Engineering a nanobody against a polymerase nucleotidyl transferase domain-containing protein

The target was a polymerase nucleotidyl transferase domain-containing protein.

Target sequence: MAPAVAERAVELERLCRLHRVQRLDLFGSAATGAYRADESDLDFLVEFKPTDILGARADSYFGLLEALEELFGHPVDLVVESAIDNPYFRESVEESRTPLYAA

Starting nanobody, numbered sequentially rather than by an antibody scheme: QWQLVESGGGLVQAGGSLRLSCTASGFGSLPSVMGWYRQTAGNEREWVAFIDRLLVRLYADSVEGRFTISRDNAKNTVYLQMNSLKPEDTAVYYCAARQYDEEIGKSLVYWGQGTPVTVSS

This is the structural model for those sequences.
């Protein structure tokens, strides 16, 4: 796991609580240690807690995305785990996913 | 200069279908997220669907199962196929693109002009 991500664990926990995250994982090059800031985005896999409020999913998604970009000062890909429907992409994510937060 | 060009809106009877298109140009690089919002008079814009550059799709509960978003990265175009349309889907539909701006250090959201959709009963 890229050191830039590992050293932000306390901040990541705070953001996950604030944005009602159930689980957050790192995947891709940042998770494997092949990360190069000039070549890669930071790739996060997320699952949010259920909500009764319509539209709250978009608020949580974009709120977390903006907070992660601000925290790392870097472009971020934020992938919702339950929205993955490509089995090859899902397999690729599973190969590198590394836990960062679980509620 | 960037542009988001929307098309495909119109008038349709309930149960009908429409396909919206939005072509992005002038962004330098592929926008990380593109999607659709809609707005009725007197209300805030509400999110409908988005698709990222990894082709992962997310939908508002009110449209899931009826609407399908897709993206042609070679044409930098996003489509919204709207099936089983209801009068409640009547709104102005706005294309949105989100791209990280390195000079500002955050993502900016860019909006199209909007394309009206009216669903009559």
């Amino acid at each position: 796991m890229a050191p830039a991500v590992a050293e932000r664990a306390v901040e990541l926990e705070r953001l996950c609580r604030l944005h009602r995250v159930q689980r957050l994982d790192l995947f891709g090059s940042a998770a494997t240690g092949a990360y190069r800031a000039d070549e890669s985005d930071l790739d996060f896999l997320v699952e949010f807690k259920p909500t009764d409020i319509l539209g709250a999913r978009a608020d949580s998604y974009f709120g977390l995305l903006e907070a992660l970009e601000e925290l790392f000062g870097h472009p971020v890909d934020l992938v919702v785990e339950s929205a993955i429907d490509n089995p090859y992409f899902r397999e690729s994510v599973e190969e590198s996913r590394t836990p960062l937060y679980a509620a | 200069q960037w542009q988001l060009v929307e098309s495909g809106g119109g008038l349709v009877q309930a149960g009908g279908s429409l396909r919206l298109s939005c072509t992005a140009s002038g962004f330098g690089s592929l926008p990380s997220v593109m999607g659709w919002y809609r707005q009725t008079a007197g209300n805030e814009r509400e999110w409908v669907a988005f698709i990222d550059r990894l082709l992962v799709r997310l939908y508002a509960d009110s449209v899931e199962g009826r609407f399908t978003i897709s993206r042609d990265n070679a044409k930098n175009t996003v489509y919204l196929q709207m099936n089983s349309l209801k009068p409640e889907d009547t709104a102005v539909y706005y294309c949105a693109a989100r791209q990280y701006d390195e000079e500002i250090g955050k993502s900016l959201v860019y909006w199209g002009q909007g394309t009206p959709v009216t669903v009559s009963s």

All structures and binding outcomes described here were computed, not measured.

Trial 1 made the edits Arg53→Lys/Arg98→Tyr. In CDR2, Arg53 had formed salt bridges with target Asp41 and Asp77; in CDR3, Arg98 had touched target Phe62 and Leu65 and paired with Glu66 and Glu69. The predicted interaction benefited, and both edits were kept. Lys53 retained only target Asp41, and Tyr98 only Phe62. An aromatic partner may suit Phe62, but neither edit was tested alone.

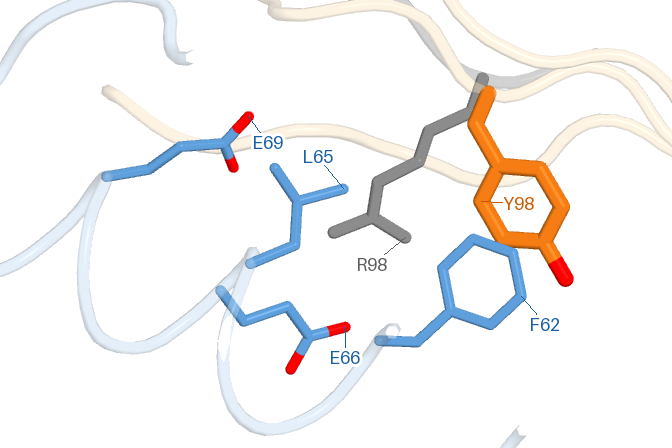
Arg98→Tyr beside target Phe62, Leu65, Glu66 and Glu69, with the old side chain gray, the new one orange and target residues blue. Only one of the repeated predictions is pictured each time, with dashes for its possible hydrogen bonds; a bond that most other predictions lack is treated as absent in the text.

Trial 2 made Ser107→Thr in CDR3, where the serine had hydrogen-bonded to target Glu69 through both backbone and side chain. Predicted binding deteriorated, so serine stayed. Threonine reached target Glu66 but lost the backbone bond, perhaps because its extra methyl group shifted the loop.

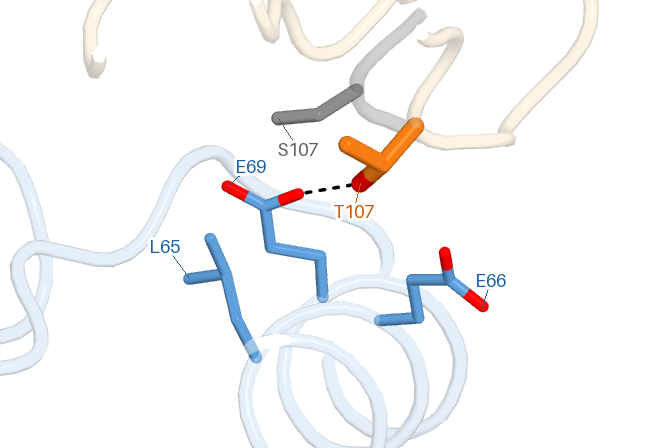
Ser107→Thr beside target Leu65, Glu66 and Glu69.

Trial 3, Lys53→Trp/Ser107→Leu, replaced the polar partners of target Asp41 and Glu69. In silico this was a severe downgrade, and it was discarded. No reliable binding pose emerged, plausibly because bulky hydrophobic groups suit these acidic sites poorly.

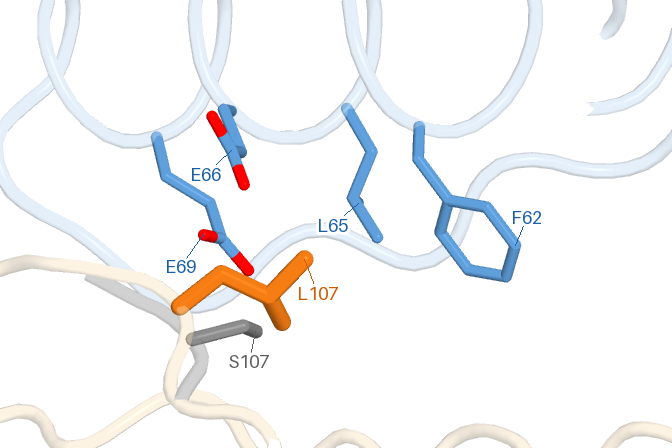
Ser107→Leu laid onto the earlier design's pose, near target Phe62, Leu65, Glu66 and Glu69.

Trial 4 made Arg57→Gln/Lys106→Val. Binder Arg57 in CDR2 had formed a salt bridge with target Asp85, while Lys106 in CDR3 had grazed target Glu69 and Glu70. The variant was predicted to be an inferior binder and was dropped. Val106 rested against target Glu70, but Gln57 only brushed target Ala83 and Asp85, suggesting that the lost charge pair outweighed the new contact.

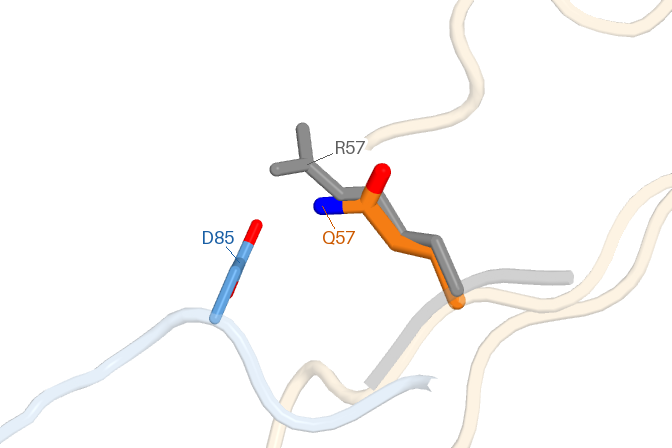
Binder Arg57→Gln beside target Asp85.

Trial 5, Phe50→Ile/Arg57→Tyr, changed a CDR2 ring lying against target Tyr61 and Phe62, along with the partner of target Asp85. Against the best design so far, it lost heavily on predicted binding. Ile50 kept both aromatic neighbors, and Tyr57 hydrogen-bonded to Asp85. The smaller side chain, the missing charge or both may have been responsible.

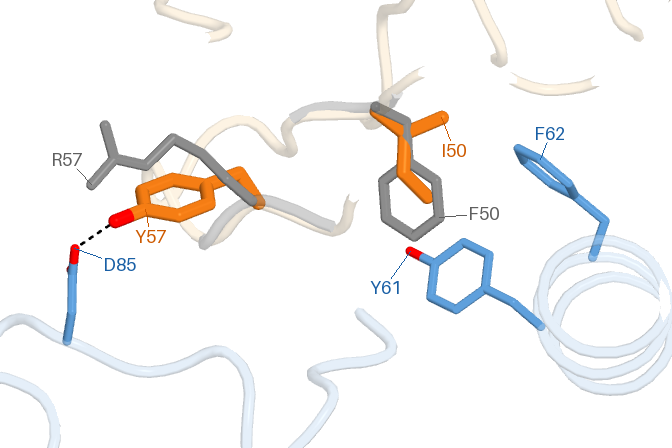
Binder Phe50→Ile/Arg57→Tyr beside target Tyr61, Phe62 and Asp85.

Trial 6 made Val33→Ile/Ser107→Thr. Val33 in CDR1 had touched target Tyr61 and Phe62, and Ser107 had bonded to target Glu69. The pair favored modelled binding and was carried forward. Both positions kept those contacts, and binder Lys106 gained a salt bridge to target Glu66. Since Thr107 alone had hurt, the gain probably depended on isoleucine filling more space against the target helix.

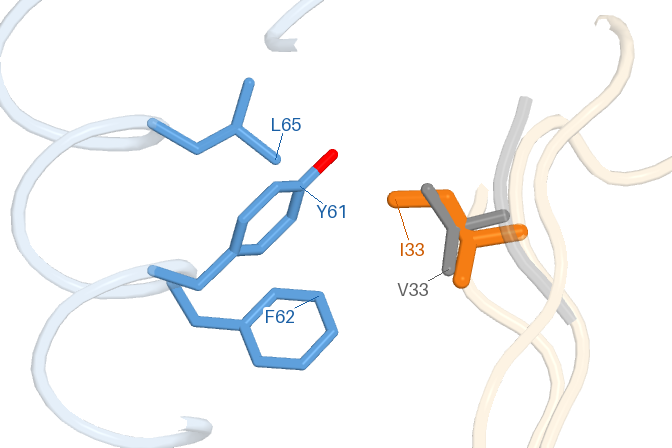
Val33→Ile beside target Tyr61, Phe62 and Leu65.

Trial 7 made Tyr100→Ala in CDR3, where the ring had lain against target Glu69, His74 and Pro75. The predicted interaction suffered greatly, and tyrosine stayed. The variant could not be placed with confidence, suggesting that the ring anchored the loop in a way a methyl group could not.

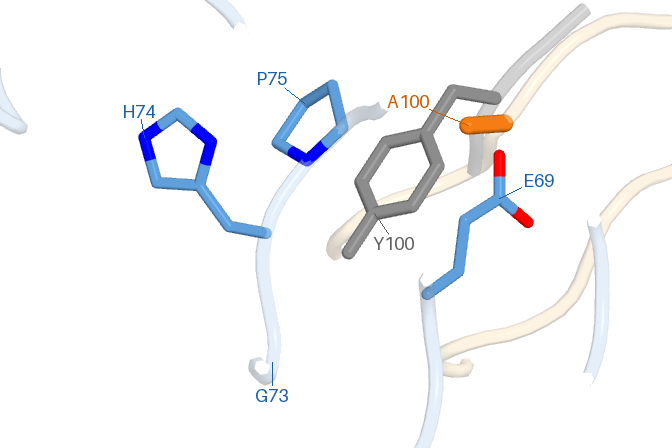
Tyr100→Ala laid onto the earlier design's pose, near target Glu69, Gly73, His74 and Pro75.

Trial 8 made Ile104→Leu at a CDR3 position without lasting target contact. Predicted binding held steady, and the edit was not adopted. Leucine found no stable partner either, which probably explains the indifference.

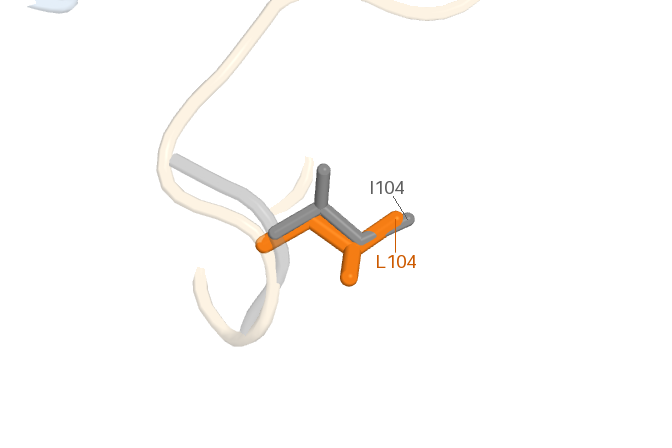
Ile104→Leu, with no target residue close enough to draw.

Trial 9 made Tyr98→Val/Lys106→Arg, replacing the partners of target Phe62 and Glu66. Computationally, this looked like a major downgrade, and it was rejected. No dependable pose was found. Arginine preserves the charge, so the lost ring was the likelier cause, although this trial could not separate them.

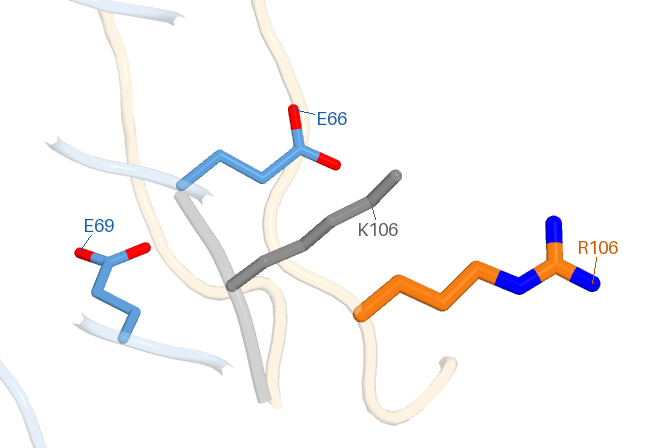
Lys106→Arg laid onto the earlier design's pose, near target Glu66 and Glu69.

Trial 10 made Leu30→Ile/Lys106→Arg. Leu30 in CDR1 had no persistent target contact, while Lys106 had paired with target Glu66. The variant was predicted to be an equivalent binder and was not kept. Ile30 remained disengaged, and Arg106 merely skimmed target Glu66 and Glu69. That salt bridge thus seemed dispensable, pointing further toward Val98 as the problem in trial 9.

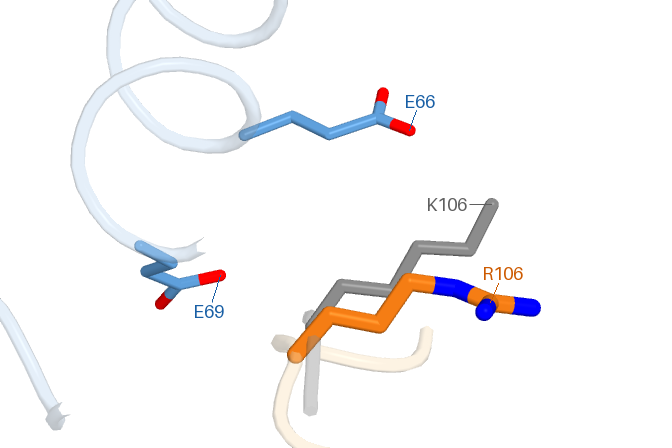
Lys106→Arg beside target Glu66 and Glu69.

Trial 11, Tyr100→Leu, returned to the ring on target Glu69, His74 and Pro75. It fell far behind the best design so far in predicted binding. The complex had no trustworthy pose, suggesting that hydrophobicity alone could not replace tyrosine's flat ring and hydroxyl.

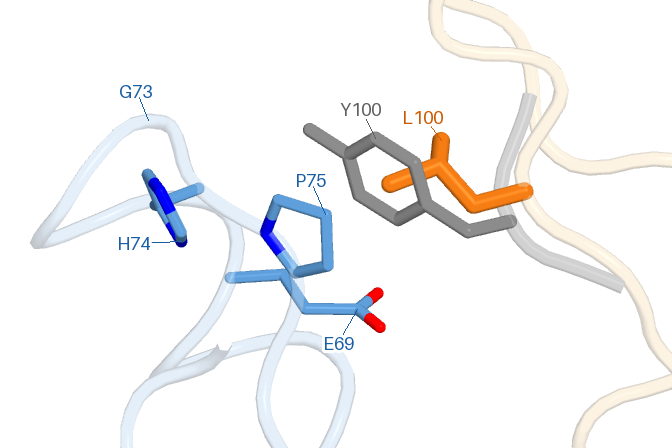
Tyr100→Leu laid onto the earlier design's pose, near target Glu69, Gly73, His74 and Pro75.

Trial 12 made Leu54→Phe in CDR2, where leucine had touched target Phe89. The edit favored predicted binding and was kept. Phe54 reached target Asp77 and Val79 as well as Phe89, while binder Lys53 settled against target Asp77 and binder Val56 against target Ile84. The larger ring apparently spanned the target's strand and helix, seating its neighbors more snugly.

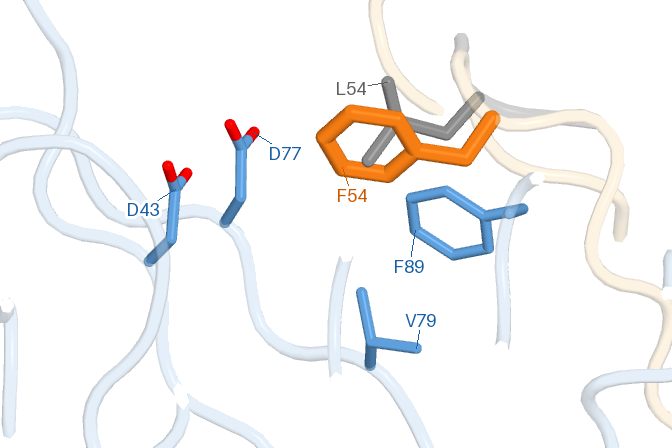
Leu54→Phe beside target Asp43, Asp77, Val79 and Phe89.

Trial 13, Tyr98→Met, replaced a ring resting on target Phe62. The modelled interaction suffered, so tyrosine stayed. Methionine still touched Phe62, but binder Ile33 no longer did. A flexible chain may organize this cluster less well than a rigid ring.

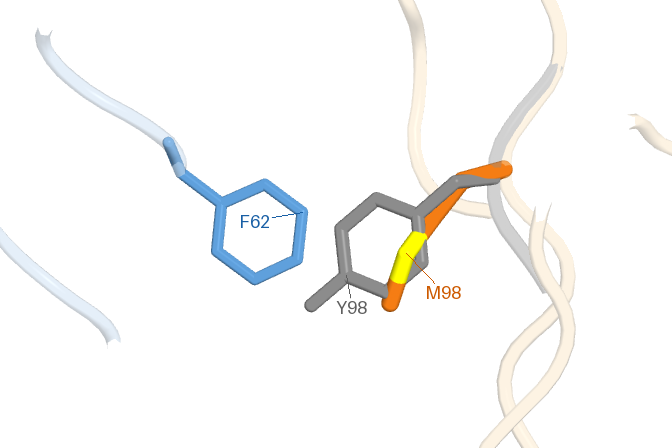
Tyr98→Met beside target Phe62.

Trial 14 made Arg57→Glu/Tyr98→Val, changing the binder's partners for target Asp85 and Phe62. Predicted binding deteriorated sharply, and both edits were dropped. Glu57 put a negative charge near Asp85, Val98 scarcely reached target Phe62 and Leu65, and contacts shifted elsewhere. Repulsion and poorer packing probably both contributed.

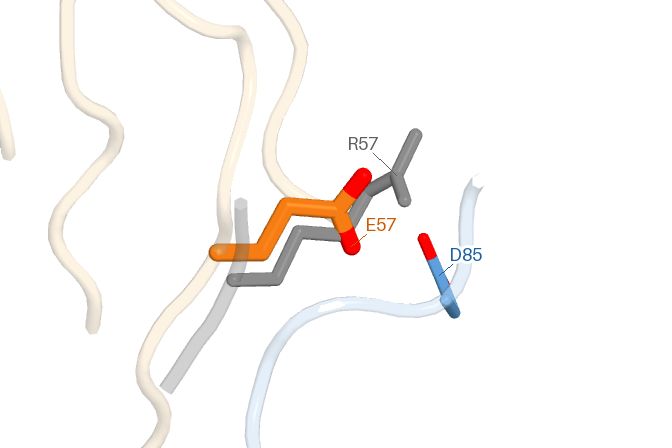
Binder Arg57→Glu beside target Asp85.

Trial 15 made Tyr100→Gln at the contact with target Glu69, His74 and Pro75. In silico it was a downgrade and was set aside. Glutamine kept Pro75 and hydrogen-bonded to target Asp77 and the Val76 backbone, but binder Lys106 and Thr107 lost target Glu66 and Leu65, respectively. The new bonds seemingly made up only partly for the ring's broad surface.

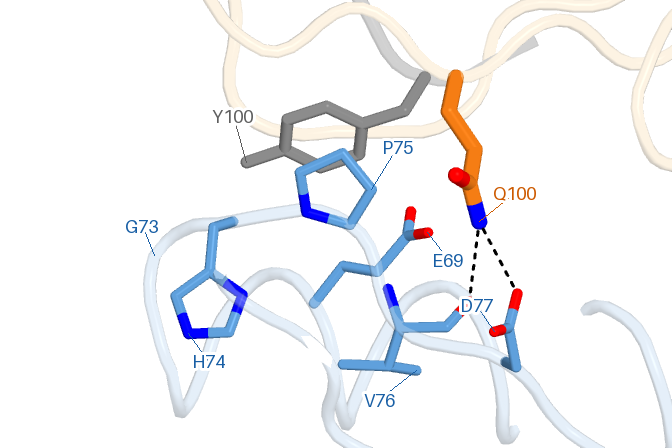
Tyr100→Gln beside target Glu69, His74, Pro75, Val76 and Asp77.

Trial 16 made Phe54→Ile/Tyr59→Glu. Phe54 had covered target Asp77, Val79 and Phe89, and Tyr59 in CDR2 had made a backbone hydrogen bond to target Arg57. The variant was expected to be an inferior binder and was rejected. Glu59 kept that bond, but Ile54 touched only Phe89, and binder Lys53 lost its salt bridges to target Asp41 and Asp77. This fits a role for the ring in seating CDR2, although Glu59 may share the blame.

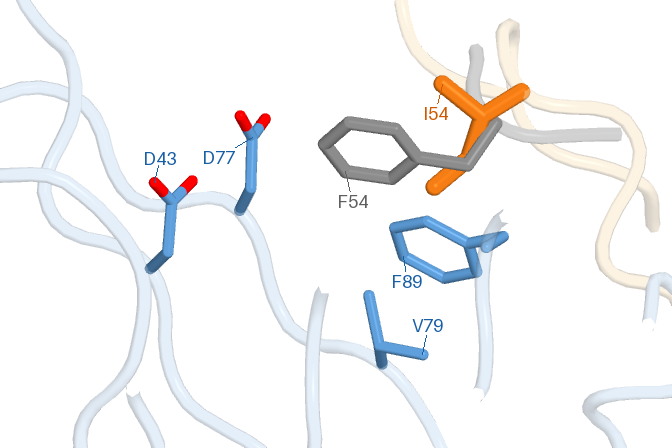
Phe54→Ile beside target Asp43, Asp77, Val79 and Phe89.

Trial 17, Tyr59→Arg/Tyr98→Asn, altered residues contacting target Arg57 and Phe62. In predicted binding, it lost to the best design so far by a wide margin. The backbone bond survived, but Asn98 hardly met Phe62, and binder Trp47 and Leu58 came away from target Arg57. Losing the ring at 98, or placing like charges near each other at 59, could explain this.

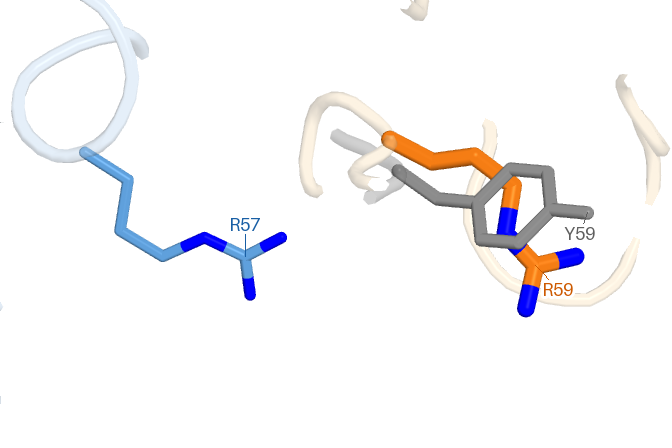
Tyr59→Arg beside target Arg57.

Trial 18 made Arg57→Met/Tyr100→Val. Binder Arg57 had paired with target Asp85, and Tyr100 had covered target Glu69, His74 and Pro75. The edits strongly disfavored computed binding and were discarded. No convincing pose remained, plausibly because a salt bridge and an aromatic anchor disappeared together.

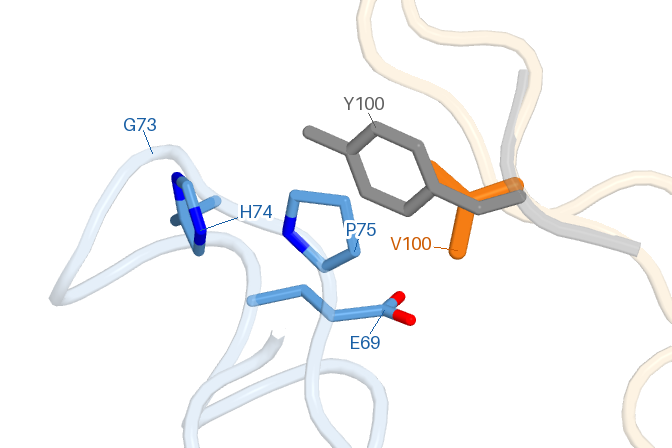
Tyr100→Val laid onto the earlier design's pose, near target Glu69, Gly73, His74 and Pro75.

Trial 19, Tyr98→Lys/Tyr100→Leu, replaced the rings on target Phe62 and on target Glu69, His74 and Pro75. The predicted interaction suffered badly, and neither edit was kept. Lys98 made no lasting contact, perhaps being ill suited to an aromatic surface. Leu100 retained tyrosine's neighbors here, though its failure alone in trial 11 suggests that it also contributed.

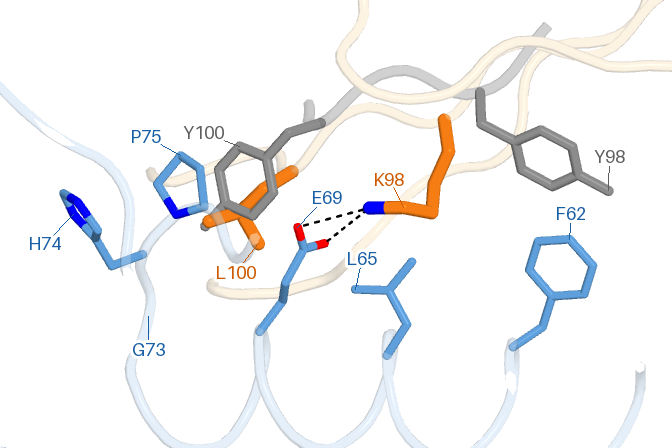
Tyr98→Lys/Tyr100→Leu beside target Phe62, Leu65, Glu69, His74 and Pro75.

The best design overall came from trial 12 and carried Val33→Ile/Arg53→Lys/Leu54→Phe/Arg98→Tyr/Ser107→Thr. Its interface was modelled with confidence, and it was predicted to bind far better than the starting nanobody.

Final sequence: QWQLVESGGGLVQAGGSLRLSCTASGFGSLPSIMGWYRQTAGNEREWVAFIDKFLVRLYADSVEGRFTISRDNAKNTVYLQMNSLKPEDTAVYYCAAYQYDEEIGKTLVYWGQGTPVTVSS

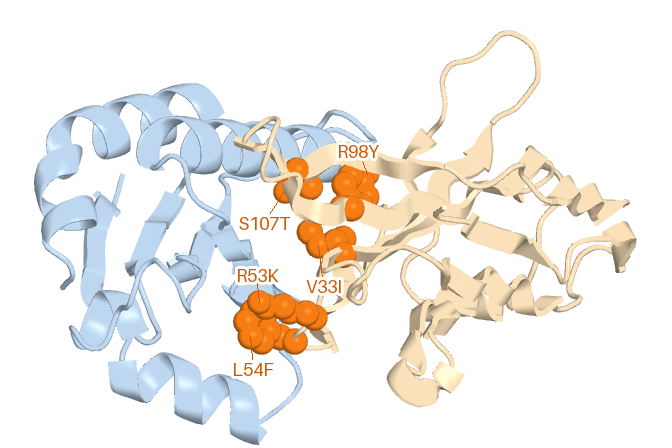
The final complex, with the target pale blue, the binder pale orange and side chains that differ from the start as orange spheres.

Against this target, the predictions favored aromatic side chains at the main packing sites: binder Tyr100 on target Glu69, His74 and Pro75, binder Tyr98 on target Phe62, and binder Phe54 across target Asp77, Val79 and Phe89. Binder Ile33 and Phe50 supplied hydrophobic bulk against target Tyr61 and Phe62. Around these sites, the favored design offered polar complements, with binder Lys53 facing target Asp41 and Asp77, binder Arg57 facing target Asp85, the unedited binder Asp61 facing target Arg57, and a small hydroxyl-bearing residue at 107 bonding to target Glu69.

Conservative edits at binder positions 30, 104 and 106 made little predicted difference. The predictions disfavored designs that gave up the interface rings, especially Tyr100, that neutralized or reversed the charge facing target Asp85, or that put bulky hydrophobic groups at binder positions 53 and 107 together.